The starting design was a 124-residue nanobody set against a HicA family addiction module toxin from a Nitrososphaeria archaeon. All structures and outcomes here were computed, and none has been tested experimentally.

Target sequence: MSRLPNLSARDVAKRLHKLCFKKERQKGSRLTLGRSTGEKVTLPVHCDRELSRGVMKQVINLLEDRFNYTRPEAIEFLRTGRPLKIDCPLTY

Starting nanobody: QVQLVESGGGLVQAGDSLRVSCAGSGFTFSNYALGWFRQAPGKEREFVASIMNSGKIYYADSVRGRFTISRDNAESMMYLQMNSLKPEDTAVYYCAAVKRNLLGPSSPEGYDYWGQGTQVTVSS

The two are predicted to dock like this:
């Protein structure tokens, strides 16, 4: 369970959309996603190229630190998208 | 049944220190994000501090540098060390817990379980 999944910025953005992140800004090769509660993630976008291990660890740290995922849960969420859908509390 | 019980509140003078504690039972303490909130009379419950499973800690600006949150998962305890207390810190202090923190660490609506509170009174 120590291996990080091989995901592009597009893949990670799709996963984070399930946690109510939306595209806020794209400037050059930098995509910024945000939630209305203030969480932000900036991803380097290089088409379908896989994100570096460092960027993937930043995403995992976000899931652990802001959403209280355990590390195995965060890796599984990124790999599979589970939970598949969550009502966004910010729209209610 | 998840239960949280605060203790250690009391009356102190401005400038003093006080440590309040929260004992958890009925759940695996180490799987939960934990927080401290407080409520003064006539005011809404406000965020004080929280600590995630990862050890990530968040503080309200009004207490940063004066308060320290910690947890002891082996003893199912959370603590709030409050230094340099001010009369404005007077409130009932509540501990709170949630497994998945979807509303952010500072939102009371994001926490599922609450203690009954402990009174902290800071006189001038």
């Amino acid at each position: 369970m120590s291996r990080l999944p091989n995901l592009s910025a597009r893949d990670v953005a799709k996963r984070l959309h399930k946690l109510c992140f939306k595209k806020e800004r794209q400037k050059g090769s930098r995509l910024t996603l945000g939630r209305s509660t203030g969480e932000k993630v900036t991803l380097p976008v290089h088409c379908d190229r896989e994100l570096s291990r460092g960027v993937m660890k930043q995403v995992i740290n976000l899931l652990e630190d802001r959403f209280n995922y355990t590390r195995p849960e965060a890796i599984e969420f990124l790999r599979t998208g589970r939970p598949l859908k969550i009502d966004c509390p910010l729209t209610y | 049944q998840v239960q949280l019980v605060e203790s250690g509140g009391g009356l102190v003078q401005a400038g003093d220190s006080l440590r309040v504690s929260c004992a958890g039972s009925g759940f695996t303490f180490s799987n939960y994000a934990l927080g401290w909130f407080r409520q003064a009379p006539g005011k809404e419950r406000e965020f004080v501090a929280s600590i995630m499973n990862s050890g990530k800690i968040y503080y309200a600006d009004s207490v940063r540098g004066r308060f320290t949150i910690s947890r002891d998962n082996a003893e199912s305890m959370m603590y709030l060390q409050m230094n340099s207390l001010k009369p404005e810190d007077t409130a009932v202090y509540y501990c709170a817990a949630v497994k998945r923190n979807l509303l952010g660490p500072s939102s009371p609506e994001g926490y599922d379980y609450w203690g009954q509170g402990t009174q902290v009174t800071v006189s001038s």

Numbering runs sequentially along each chain and follows no antibody scheme. The nanobody's CDR2 lay against the target's helical Glu64, Asp65 and Arg66, and all three CDRs met at target Asn68. CDR3 paired its backbone with target Phe67, formed a salt bridge with Glu73, and reached Arg35, Ile86 and Pro89.

## Round 1: positions 33 and 101

Relative to the starting design, Ala33 to Asn with Asn101 to Leu was predicted to bind far worse. Ala33 had rested on target Asn68, where a larger side chain may not fit. The variant could not be placed reliably, however, and the starting design remained the parent.

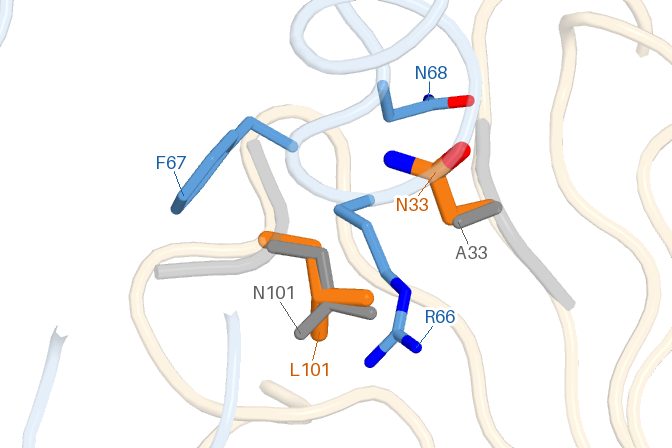
Asn101 to Leu and Ala33 to Asn, overlaid on the parent's pose near target Arg66, Phe67 and Asn68, with old side chains gray, new ones orange and target residues blue. Dashes in these pictures mark polar contacts in a single prediction; a bond that most other predictions lack is treated as absent in the text.

## Round 2: positions 32, 102 and 103

Tyr32 to Lys, Leu102 to Gln and Leu103 to Tyr made the modelled interaction much weaker. The leucines had lain against target Ile86 and Pro89. No dependable pose emerged, but polar glutamine plausibly suited that greasy surface poorly.

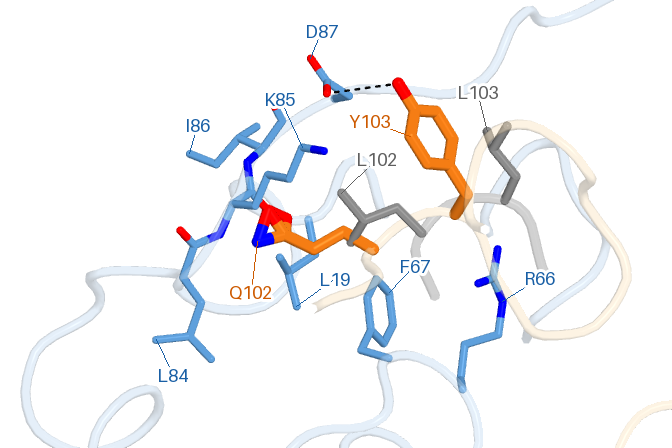
Leu102 to Gln and Leu103 to Tyr near target Leu19, Phe67 and Ile86.

## Round 3: positions 54, 58 and 104

The variant with Ser54 to Pro, Tyr58 to Leu and Gly104 to Ala lost much of its predicted affinity. Ser54 and Tyr58 had both hydrogen-bonded to target Asp65, and Tyr58 to Arg66 too. Removing both hydroxyls may have been costly, though the new geometry was uncertain.

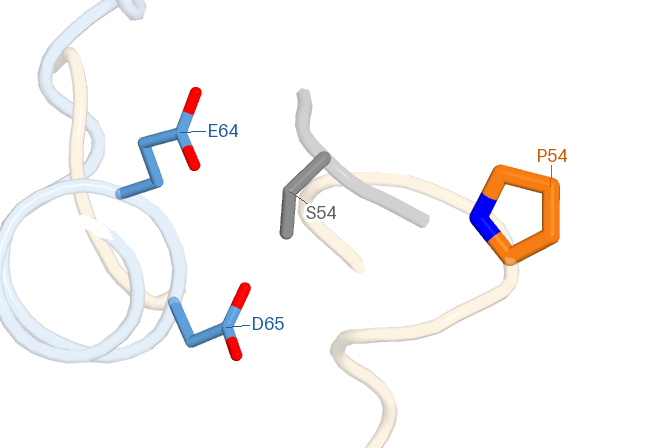
Ser54 to Pro, overlaid on the parent's pose beside target Glu64 and Asp65.

## Round 4: positions 58 and 101

With Tyr58 to Phe and Asn101 to Arg, computed binding was weaker than the parent's. Phenylalanine lacks the hydroxyl for bonding to target Asp65 and Arg66, and the new arginine might repel Arg66. Without a trustworthy pose, both explanations remained conjecture.

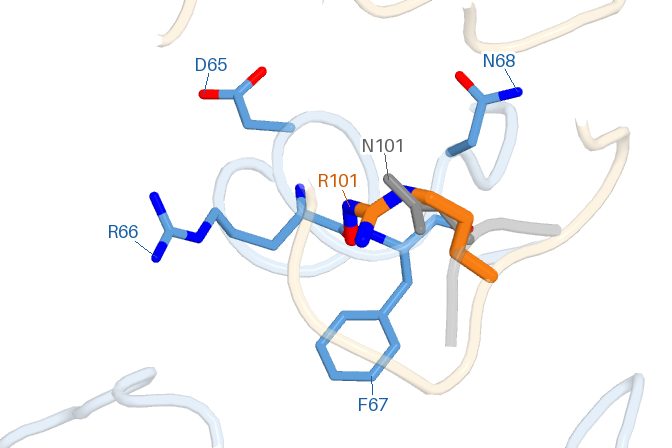
Asn101 to Arg beside target Asp65 through Asn68.

## Round 5: positions 99 and 101

With Lys99 to Tyr and Asn101 to Tyr in place, the nanobody was expected to bind worse. The original residues had bonded through their backbones to target Asn68 and Phe67. Two bulky rings might disturb that close approach, but their placement was unresolved.

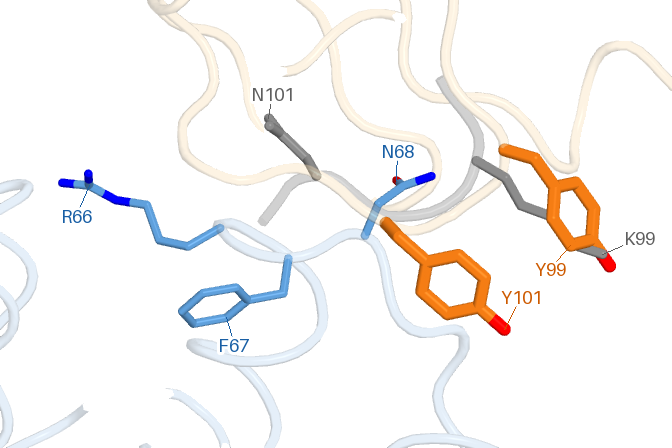
Asn101 to Tyr and Lys99 to Tyr, overlaid on the parent's pose near target Phe67 and Asn68.

## Round 6: positions 101 and 106

Asn101 to Gly with Ser106 to Asp produced weaker predicted binding. Ser106 had no lasting contact, whereas Asn101 had leaned on target Phe67. Glycine may have given up that packing and loosened the loop, although no convincing pose showed this.

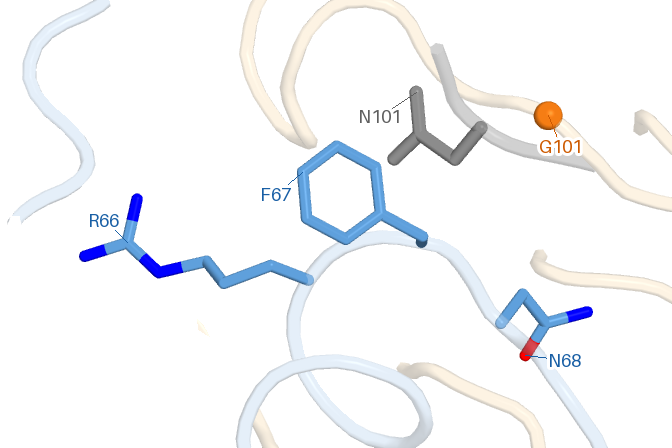
Asn101 to Gly, overlaid on the parent's pose near target Arg66, Phe67 and Asn68.

## Round 7: positions 102 and 103

Relative to the parent, Leu102 to Phe with Leu103 to Ile was predicted to bind better. Phe102 kept the backbone hydrogen bond to target Arg35 and the contact with Ile86, while adding Leu19 and Phe67. Ile103 left target Pro89 and only grazed Thr37. Fuller coverage of the hydrophobic patch could explain the gain, though neither substitution was tested alone. This variant became the parent.

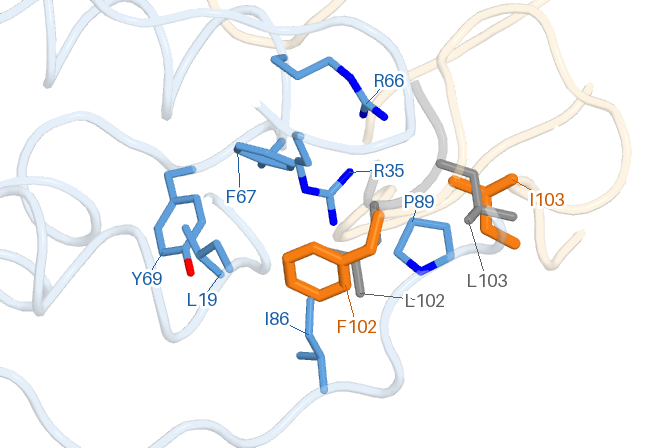
Leu102 to Phe and Leu103 to Ile among target Leu19, Arg35, Phe67, Ile86 and Pro89.

## Round 8: positions 99 and 102

Lys99 to Glu with Phe102 to Leu made the computed interaction far weaker. The ring that had reached target Leu19 and Phe67 was gone, and the charge was reversed at a residue bonded to target Asn68. Either could have mattered, and the pose was too uncertain to tell.

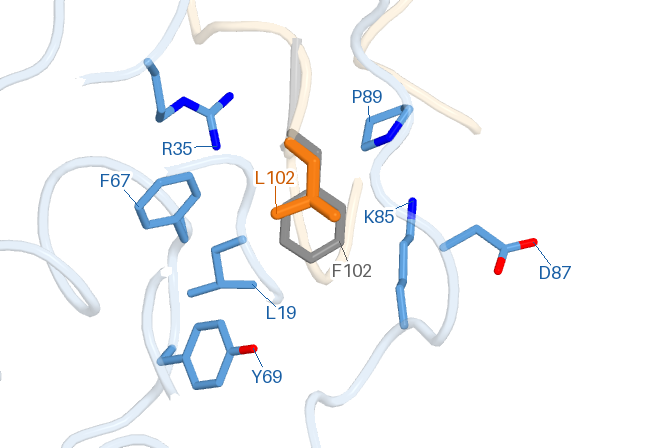
Phe102 to Leu near target Leu19, Arg35 and Phe67.

## Round 9: positions 32 and 58

The Tyr32 to Glu, Tyr58 to Arg variant suffered a large loss of predicted affinity. Tyr32 had only brushed target Asn68, but Tyr58 had bonded to the target's Asp65 backbone. Arginine may have lost that bond and repelled target Arg66, though no clear pose was found.

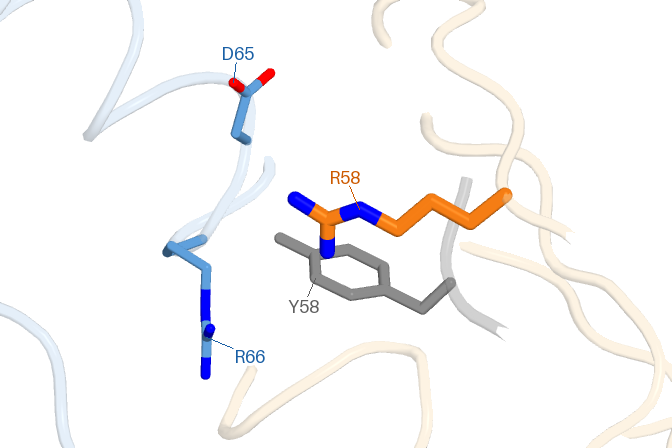
Tyr58 to Arg beside target Asp65 and Arg66.

## Round 10: positions 58, 101 and 105

Carrying Tyr58 to Lys, Asn101 to His and Pro105 to Tyr, the variant was modelled as binding far more weakly. It could not be positioned with confidence. Pro105 had sat against target Arg66, so added bulk there may have compounded the loss of the Tyr58 hydroxyl.

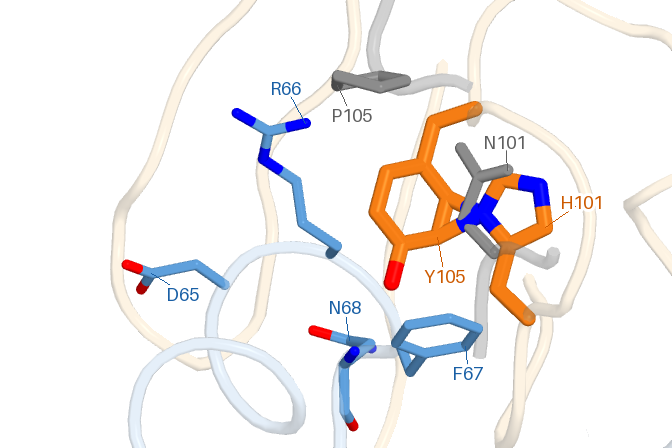
Pro105 to Tyr and Asn101 to His near target Asp65 through Asn68.

## Round 11: positions 32 and 105

With Tyr32 to Arg and Pro105 to Ala in place, binding was expected to be much worse. Alanine offers target Arg66 less surface than proline and restrains the loop less. Tyr32, scarcely touching the target, may have supported the nanobody's own loops. The new contacts could not be established.

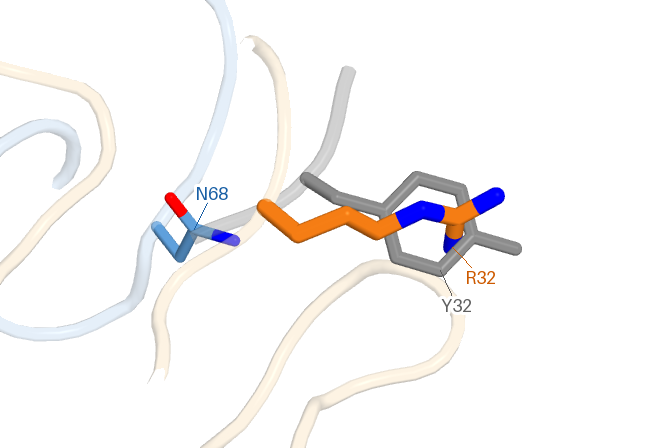
Tyr32 to Arg near target Asn68.

## Round 12: positions 52 and 56

Met52 to Asn with Lys56 to Phe produced far weaker predicted binding. Both original side chains had pressed against target Asp65. The variant had no reliable pose, but losing methionine's packing and a positive charge beside that acid could both have hurt.

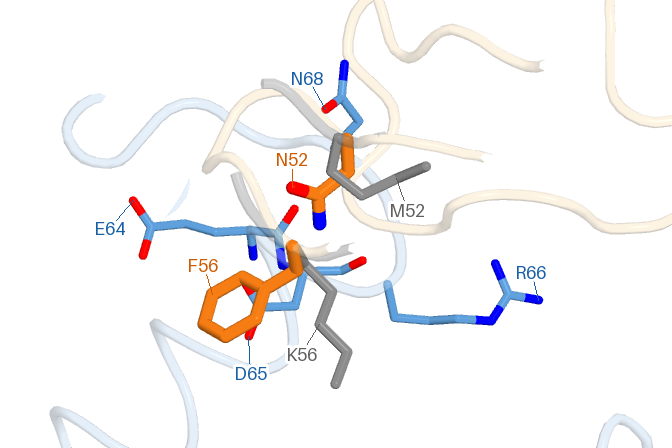
Lys56 to Phe and Met52 to Asn, overlaid on the parent's pose near target Glu64, Asp65 and Arg66.

## Round 13: positions 101 and 106

Relative to the parent, Asn101 to Leu with Ser106 to Arg was predicted to bind worse. In this parent Asn101 only skimmed target Phe67, and leucine restored the packing and backbone pairing. Arg106, like serine, found no steady partner, while the nanobody's Phe102 lost target Ile86. These mixed changes did not clearly explain the decline.

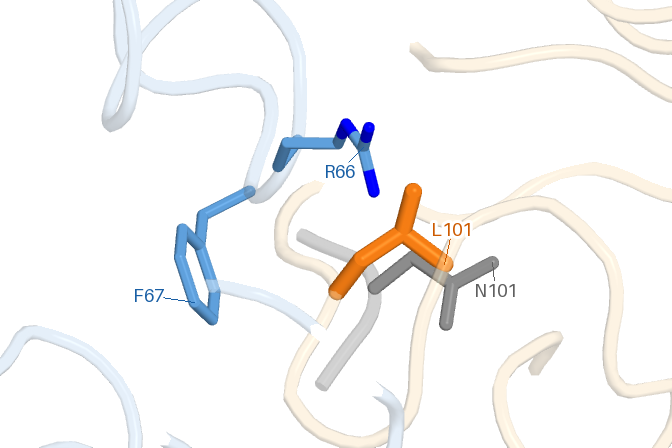
Asn101 to Leu beside target Arg66 and Phe67.

## Round 14: positions 101 and 104

Asn101 to Ser with Gly104 to Tyr made the modelled interaction much weaker. Neither original residue had much target contact, and the variant's pose was uncertain, so contacts offered no explanation. The loop may have needed glycine's small size or backbone freedom.

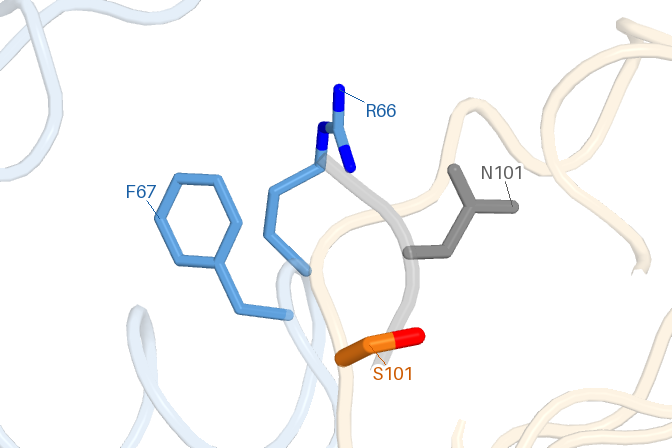
Asn101 to Ser, overlaid on the parent's pose beside target Arg66 and Phe67.

## Round 15: positions 31, 100 and 101

The variant with Asn31 to Ile, Arg100 to Tyr and Asn101 to Leu gained predicted affinity. Ile31 kept the backbone bond to target Asn68 and added packing on Thr70. Tyr100 traded arginine's salt bridge with target Glu73 for a hydrogen bond, stayed on Tyr69, left Phe67, and reached Leu84 and Lys85. Leu101 lay against target Phe67 and paired with its backbone.

Elsewhere, the nanobody's Lys99 took over the salt bridge, its Asn53 bonded to the backbone of target Tyr69, and its Phe102 met target Asp87. The gain plausibly came from wider packing with the charge pairing preserved, but no single substitution could be credited. All three passed into the new parent.

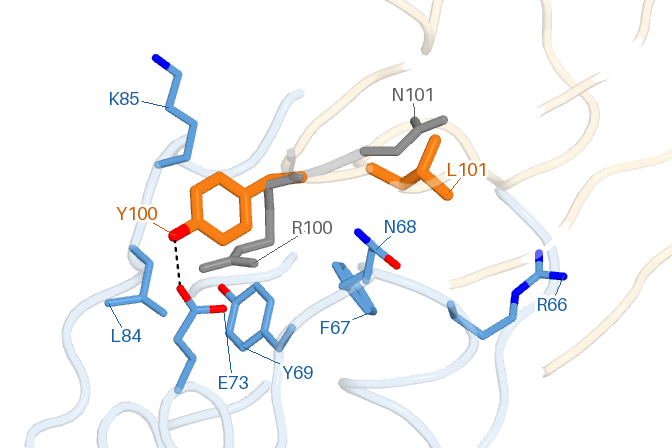
Arg100 to Tyr and Asn101 to Leu among target Phe67, Tyr69, Glu73, Leu84 and Lys85.

## Round 16: positions 58 and 105

With Tyr58 to Glu and Pro105 to Glu, computed binding was far weaker than the parent's. Both rings had rested on target Arg66. Acids might seem natural partners for it, but lost packing and repulsion from target Asp65 perhaps outweighed any attraction. The pose was unresolved.

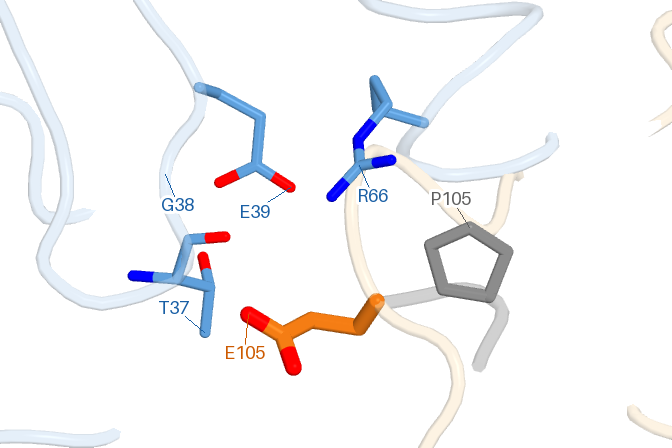
Pro105 to Glu, overlaid on the parent's pose near target Thr37, Glu39 and Arg66.

## Round 17: positions 54 and 102

With Ser54 to Gly and Phe102 to Val in place, the nanobody was expected to bind much worse. Gly54 lost the hydrogen bond to target Asp65. Val102 kept its backbone bond to target Arg35 but exchanged Leu19, Cys20, Phe67, Asp87 and Pro89 for Lys85, apparently too short to span the patch.

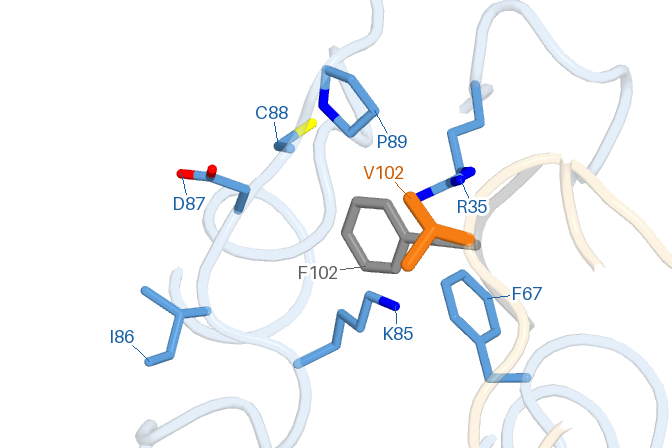
Phe102 to Val near target Arg35, Phe67 and Lys85 through Pro89.

## Round 18: positions 53, 101 and 102

Asn53 to Ile, Leu101 to Pro and Phe102 to Ile produced weaker predicted binding. Ile53 lost asparagine's side-chain bonds to target Asn68 and Tyr69. Pro101, lacking an amide hydrogen, no longer paired with the target's Phe67 backbone. Ile102 touched target Phe67 and Lys85 through Asp87 but missed Leu19, Cys20 and Pro89. Some new CDR2 packing apparently did not compensate.

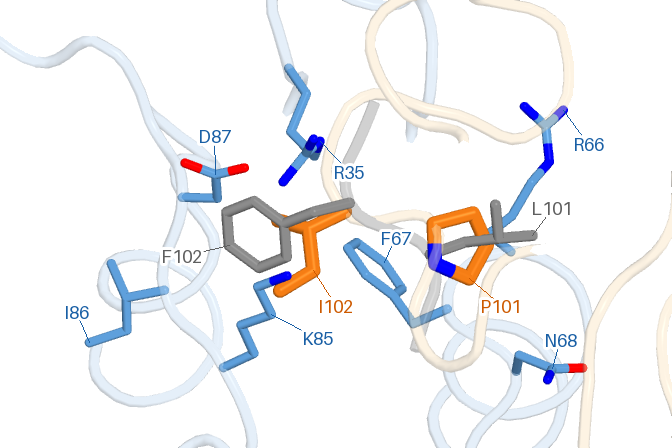
Phe102 to Ile and Leu101 to Pro near target Arg35, Phe67, Asn68 and Ile86.

## What the predictions favor

The best design came from round 15 and carried Asn31 to Ile, Arg100 to Tyr, Asn101 to Leu, Leu102 to Phe and Leu103 to Ile. It was predicted to bind far better than the start, with moderate confidence in its interface.

Final nanobody: QVQLVESGGGLVQAGDSLRVSCAGSGFTFSIYALGWFRQAPGKEREFVASIMNSGKIYYADSVRGRFTISRDNAESMMYLQMNSLKPEDTAVYYCAAVKYLFIGPSSPEGYDYWGQGTQVTVSS

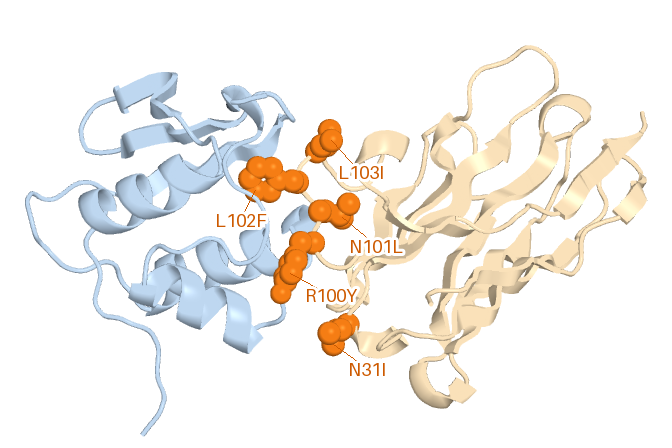
The final complex, with the target pale blue, the nanobody pale orange and side chains that differ from the start as orange spheres.

Because substitutions always came in groups, preferences at single positions are inferences. On the polar side, the predictions favor keeping the binder's Met52, Ser54, Lys56 and Tyr58 around target Asp65, its Tyr58 and Pro105 rings on target Arg66, and its small Ala33 and hydrogen-bonding Asn53 at target Asn68.

They also favor broad nonpolar packing: aromatic Phe102 on the target's Leu19 and Phe67 patch, Ile31 on target Thr70, and Tyr100 along target Tyr69 and Leu84, with Lys99 pairing with target Glu73. Binder position 101 appears to want an available backbone amide for target Phe67, and leucine there accompanied a gain in only one combination. The predictions disfavor combinations that put a charge at binder position 32 or 58, shrink 102 or make it polar, or replace Gly104 or Pro105.